Student: The target is a bacterial CENP-V/GFA domain-containing protein.

Target sequence: MAERTYHGTCHCGRVAFELRMDPLATQLRKCNCSYCMKAGYKKALMPFDTLTITRGAASLGTYHADPSAWPPGTIDHYFCPSCGVQTFSRGELDEMGGEFWAVNLACLDDLPAASLGAMEVVYEDGRNDRQDRAPEITAYL

Starting minibinder: DDEERRRRRREKFRRLARKFRRFLKTKKGSRSYRQTLFLIEIYLQWFLRTNKDDDENRREARELLREVRRRLRALQ

Folding the sequences together gives this model.
Amino acid sequence: MAERTYHGTCHCGRVAFELRMDPLATQLRKCNCSYCMKAGYKKALMPFDTLTITRGAASLGTYHADPSAWPPGTIDHYFCPSCGVQTFSRGELDEMGGEFWAVNLACLDDLPAASLGAMEVVYEDGRNDRQDRAPEITAYL
Amino acid sequence: DDEERRRRRREKFRRLARKFRRFLKTKKGSRSYRQTLFLIEIYLQWFLRTNKDDDENRREARELLREVRRRLRALQ
Repeated sequence: MAERTYHGTCHCGRVAFELRMDPLATQLRKCNCSYCMKAGYKKALMPFDTLTITRGAASLGTYHADPSAWPPGTIDHYFCPSCGVQTFSRGELDEMGGEFWAVNLACLDDLPAASLGAMEVVYEDGRNDRQDRAPEITAYL
Repeated sequence: DDEERRRRRREKFRRLARKFRRFLKTKKGSRSYRQTLFLIEIYLQWFLRTNKDDDENRREARELLREVRRRLRALQ
């Protein structure tokens, strides 16, 4: 399968973005940290240059989790302040050449359900800052 | 276009690989060390899955990925 451009929106449409992705090369990450649990985050970690905000960049709400469980520096979670949908997150880390993204795949309007359902699922024990390991209990994720 | 995107990815990989090697020379001991290794692993896996026709960079990515994974296991 090849990379394609997918189009994402919040629920009300005020925020829109494009994501360049190959679903078979991308992992759907399910994390048990408190933020991901509360957001219901269908998370993909995406390298730079794969996401472009096409509408609503100036009006995005930002949630900065400090202290962050992620590397020193900040992770900003972006949401539509009108409808509340969490769309993507941005982190900055010098070792990664600057910024990296997490994307809520639930926002993609043109990713077929069969394609989303076929993605490799990876569980993260973010509650214990062990994103490299699955937690003991995953059934509720 | 797709070819320009692939060229930018190859150039970015070379820049990042130098940063990763420099990082791997640092001693562990910071809270962010594990998380940084984790992000490097994610990037290297993505690169290998999406950049199938760059043999030189793919060899380096595989070497770096093996080293990153070894270090992550050592933090167990």

Tutor: The structures and binding effects here are all computed, not measured, so read each as a prediction.

Student: Would the binder's F38G+L72Y variant outcompete the starting design for the target?

Tutor: No, it is predicted to lose by a wide margin. Binder F38, on helix 2, rests against target R29, L45, Q131 and D132, while binder L72, on helix 3, grazes D132. The variant cannot be placed reliably. Glycine probably costs both packing and helix stability, though the tyrosine may share the blame.

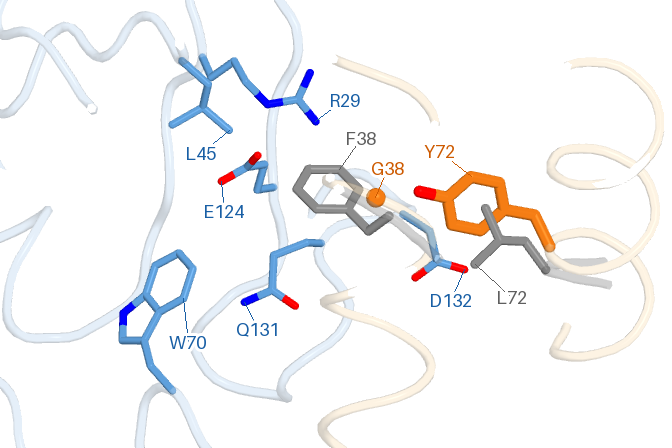
F38G+L72Y near target R29, L45, Q131 and D132, with old side chains gray, new ones orange and target residues blue. Each close-up shows one of several predicted models, with close polar atoms joined by dashes; the discussion ignores those that don't recur across predictions.

Student: Does R49N loosen the binder's hold?

Tutor: Yes, the predicted hold is reduced. On helix 2, binder R49 touches target A25 and forms a salt bridge with target E120. Asparagine keeps only the A25 contact, which suggests that the charge pair matters.

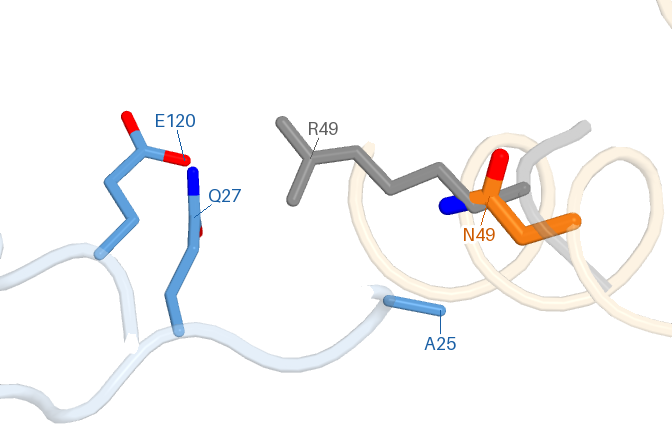
R49N beside target A25, Q27 and E120.

Student: Would F38V+R49K be preferred over the starting design?

Tutor: Yes, it is predicted to bind better and becomes the current lead. Valine keeps target Q131 and D132 but gives up R29 and L45, while lysine preserves the contacts with target A25 and E120. Among other shifts, binder K27 gains a salt bridge to target E95, and binder K12 loses one to target D49. This step alone cannot divide the credit.

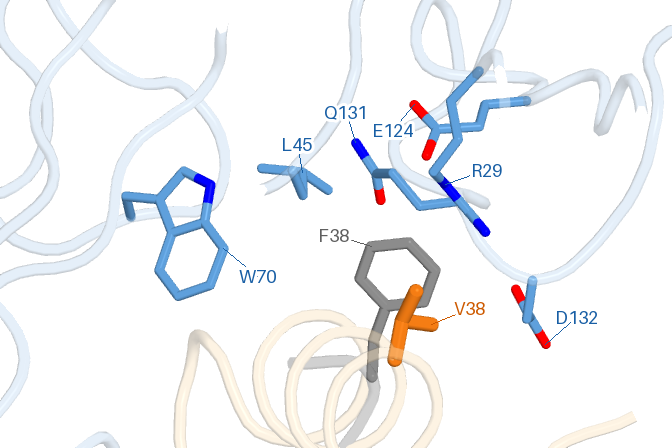
F38V among target R29, L45, Q131 and D132.

Student: Does adding S32G hurt binding?

Tutor: No, it helps in the model and is carried forward. Binder S32, in the loop before helix 2, hydrogen-bonds to the backbone of target A69 and touches W70. Glycine only brushes target P71 and P72, but binder Q35, T36 and Y43 gain packing against target P72, L93 and M96, respectively. A more flexible loop may let helix 2 settle better, although some helix 1 contacts disappear.

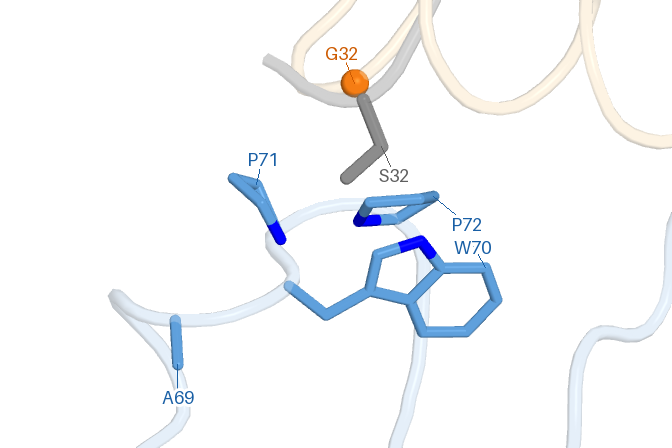
S32G next to target A69, W70, P71 and P72.

Student: Would D2P+F20I outcompete the current lead?

Tutor: No, it is expected to lose badly. Both sit on helix 1. Proline drops a faint contact with target R20, and isoleucine loses the phenylalanine's packing against target M96, merely skimming E95. Binder K19 also leaves target G97. Losing the ring against methionine seems the likelier cause, but it is not isolated.

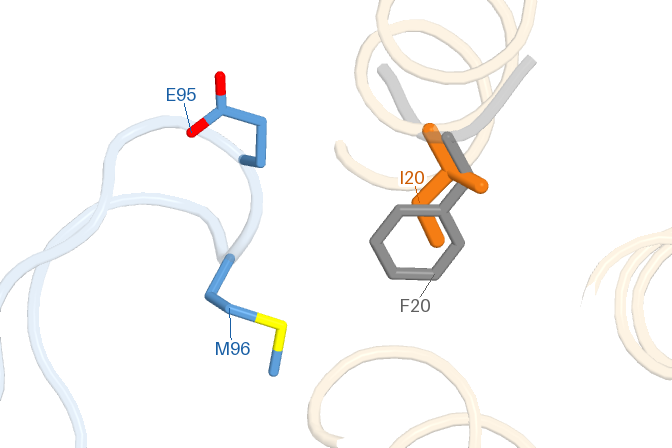
F20I beside target E95 and M96.

Student: Does Q35R reduce how well the binder holds on?

Tutor: No, the modelled hold is unaffected, so the lead stays. On helix 2, binder Q35 touches target P72 and hydrogen-bonds to the backbone of D129. Arginine instead forms a salt bridge with target D129, lies against W70 and bonds to the A69 backbone. The trade appears even.

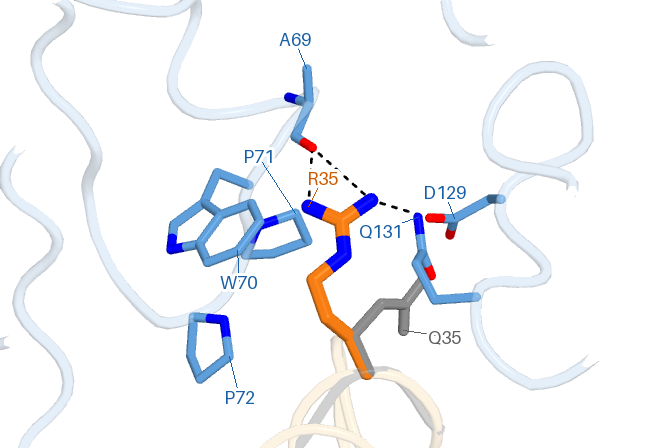
Q35R among target A69, W70, P72 and D129.

Student: Would I40M be preferred for engaging the target?

Tutor: No; neither version is predicted to bind better. Binder I40, on helix 2, only grazes target M96, and methionine is similarly peripheral to target E95 and M96. That may explain why the swap matters so little.

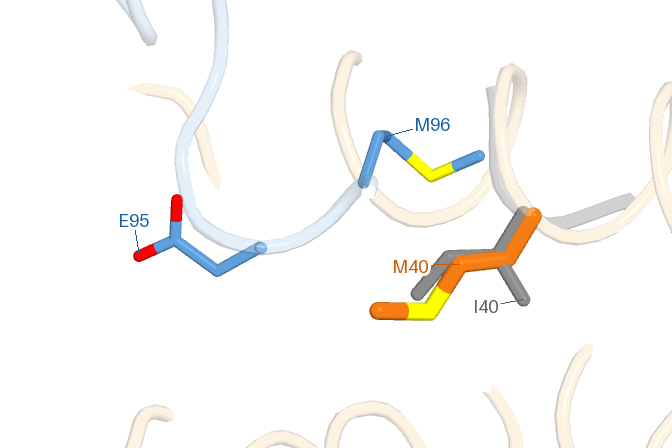
I40M near target E95 and M96.

Student: Does T36V+K49R hurt binding?

Tutor: No, computed binding is essentially unchanged, and neither mutation is kept. On helix 2, valine retains threonine's contact with target E95 but loses L93, while arginine keeps target A25 and E120. Binder loop residues R31 and G32 gain hydrogen bonds to the target backbone, perhaps offsetting packing lost by binder Q35 and Y43.

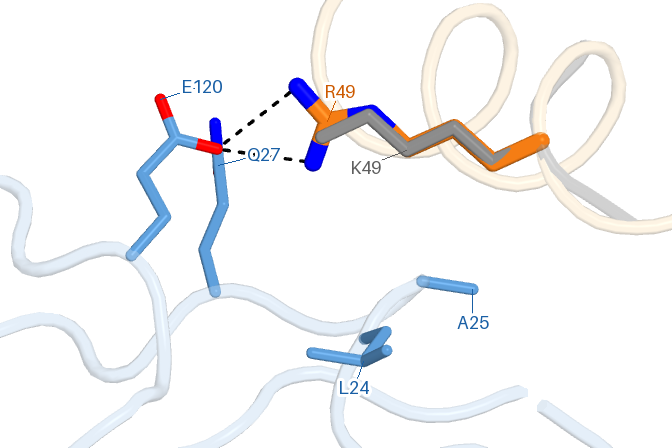
K49R with target L24, A25, Q27 and E120.

Student: Would R34Y+Q35M outcompete the current lead?

Tutor: No, the prediction is that it would lose. Binder R34, on helix 2, forms a salt bridge with target D132 despite the like charge of target R130 nearby. Tyrosine offers only packing against target Q131 and D132. Methionine meets target W70 and Q131 but lacks glutamine's bond to D129, and the binder shifts position. Giving up both polar links may be the cost.

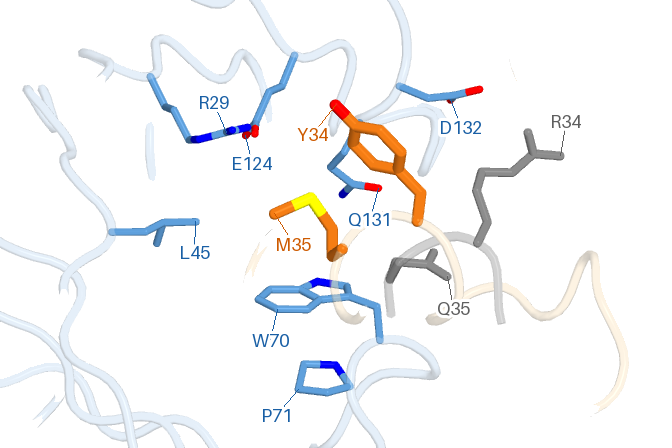
R34Y+Q35M among target W70, Q131 and D132.

Student: Does F23W weaken the hold?

Tutor: Yes, the modelled hold is weaker. Either ring on helix 1 lies against target E95, but with tryptophan, binder Q35 loses its bond to target D129 and binder T36 leaves target L93. The larger ring may nudge helix 2 out of place.

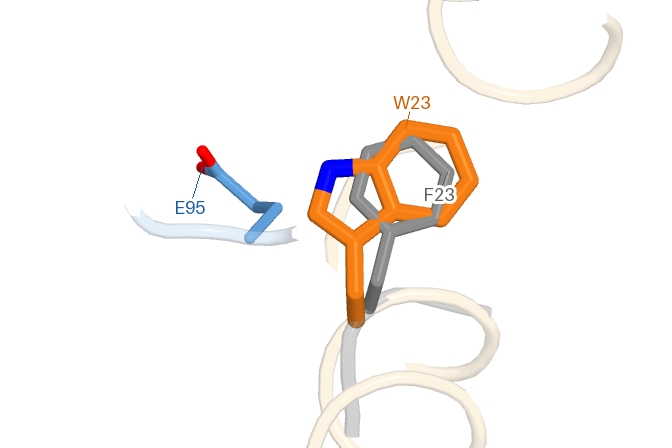
F23W against target E95.

Student: Would K49R by itself be preferred over the current lead?

Tutor: No, the lead is predicted to bind far better. Lysine contacts target A25 and E120, whereas this variant has no dependable placement. The contacts do not explain it, since arginine makes the same salt bridge in the starting design and alongside T36V. Its effect may depend on the surrounding sequence.

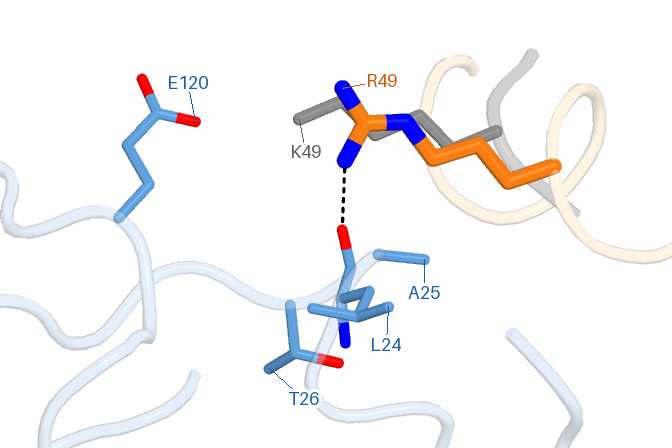
K49R near target L24, A25, T26 and E120.

Student: Does R34N hurt binding?

Tutor: No, predicted binding is about the same, and the lead keeps R34. Asparagine replaces the salt bridge with hydrogen bonds to target D132 and the backbone of D129, and removes the like charge near target R130. A neutral polar side chain apparently serves as well here.

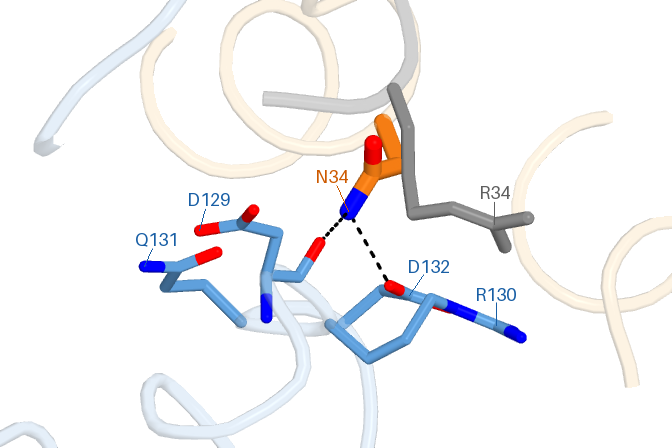
R34N beside target D129, R130, Q131 and D132.

Student: Would F20N+K49V outcompete the current lead?

Tutor: No, it is expected to fall far behind. Asparagine exchanges packing against target M96 for a hydrogen bond to the E95 backbone. Valine still touches target A25 but cannot pair with E120. Both losses echo earlier steps, and either could account for the drop.

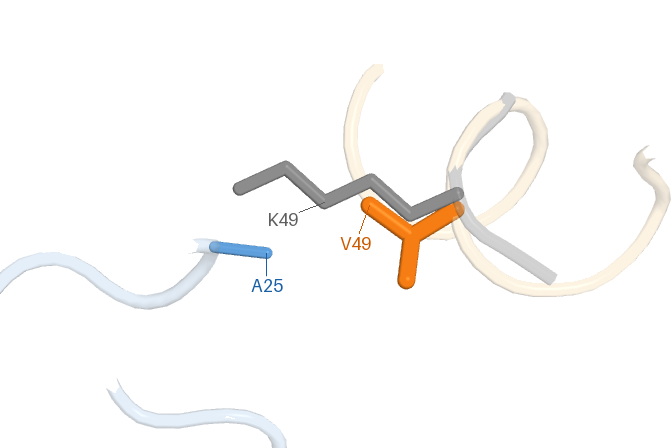
K49V near target A25, with the old binder laid onto the new pose.

Student: Does R5K+L39M reduce the binder's hold?

Tutor: Yes, the predicted hold is greatly reduced. On helix 1, lysine loses arginine's contact with target R20, shedding packing as well as a nearby like charge. Binder L39, on helix 2, nestles among target W70, M96 and F100. Methionine reaches target L45 and L93 too, while binder T36 loses L93. Touching more residues need not mean fitting better, though the culprit is unclear.

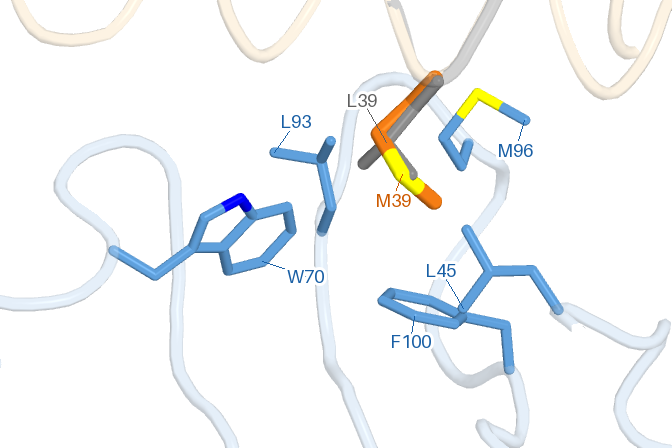
L39M among target L45, W70, L93, M96 and F100.

Student: Would F23A be preferred over the current lead?

Tutor: No, the lead binds far better in the model. Alanine still touches target E95, but binder T36 again loses target L93. With tryptophan also worse, phenylalanine seems well sized to cover this spot and support its neighbors.

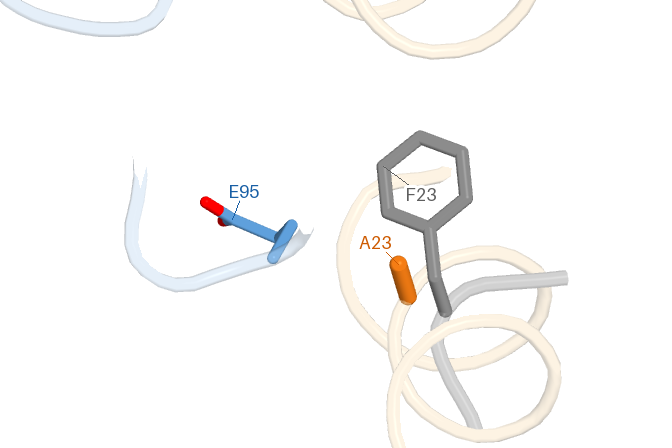
F23A beside target E95.

Student: Does R34Y+W46L hurt binding?

Tutor: Yes, it is predicted to hurt severely, leaving no trustworthy bound arrangement. The mutations remove the charge that pairs with target D132 and the broad helix 2 ring that covers target P47. Aromatic rings often stack well on proline, but neither mutation is tested alone.

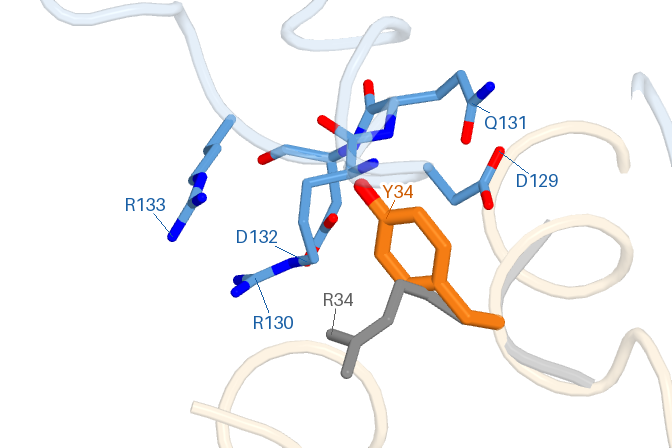
R34Y near target D129, R130 and D132, with the variant laid onto the earlier design's pose.

Student: Would L16F+Q45T outcompete the current lead?

Tutor: No, it is predicted to lose heavily. Binder L16, on helix 1, sits against target M96, which phenylalanine only skims. Threonine, on helix 2, drops a slight contact with target Q27. Binder K19, F20 and T36 also lose packing, so the bulkier ring may disturb the whole patch, though Q45T could contribute.

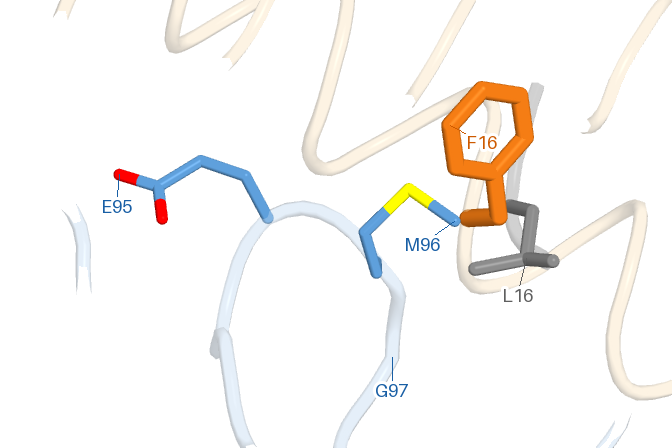
L16F near target E95, M96 and G97.

Student: Does L16T+K49E loosen the hold?

Tutor: Yes, the computed hold is much weaker. Threonine hardly reaches target M96, and glutamate keeps target A25 but forfeits the salt bridge to E120, whose charge it now shares. Binder Q35 also loses its bond to target D129. Both mutations plausibly play a part.

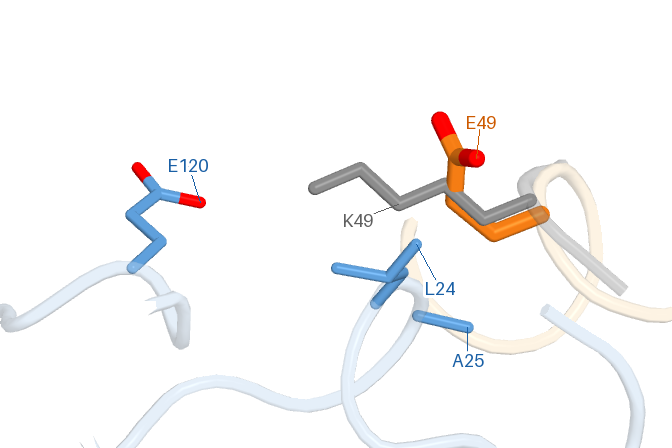
K49E beside target L24, A25 and E120.

Student: Which design comes out best overall?

Tutor: The one carrying S32G+F38V+R49K, which has a confidently modelled interface and is predicted to bind far better than the start.

Final sequence: DDEERRRRRREKFRRLARKFRRFLKTKKGSRGYRQTLVLIEIYLQWFLKTNKDDDENRREARELLREVRRRLRALQ

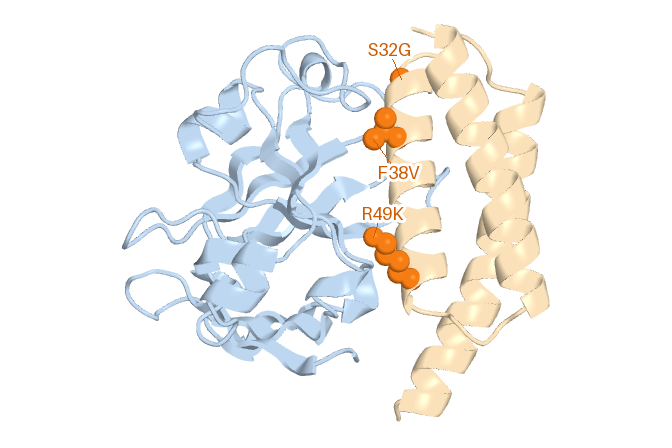
The final complex, with the target pale blue, the binder pale orange and the S32G, F38V and R49K sites as orange spheres.

Student: What does this target want from a binder?

Tutor: The predictions favor hydrophobic packing around target M96, supplied by binder L16, F20, L39 and Y43. Alongside, binder F23 covers target E95, binder I42 meets target R29 and L45, and binder W46 lies on target P47. They also favor glycine at binder position 32, and valine at 38 together with lysine at 49, which pairs with target E120. Binder positions 34 and 35 accept different polar side chains that bond to target D129 or D132.

They disfavor removing the positive charge at binder position 49, where even arginine is unreliable, and making F23 larger or much smaller. Glycine at 38, losing the polar links at both 34 and 35, and replacing binder L16, F20, L39 or W46 also look risky, though that evidence comes only from paired mutations.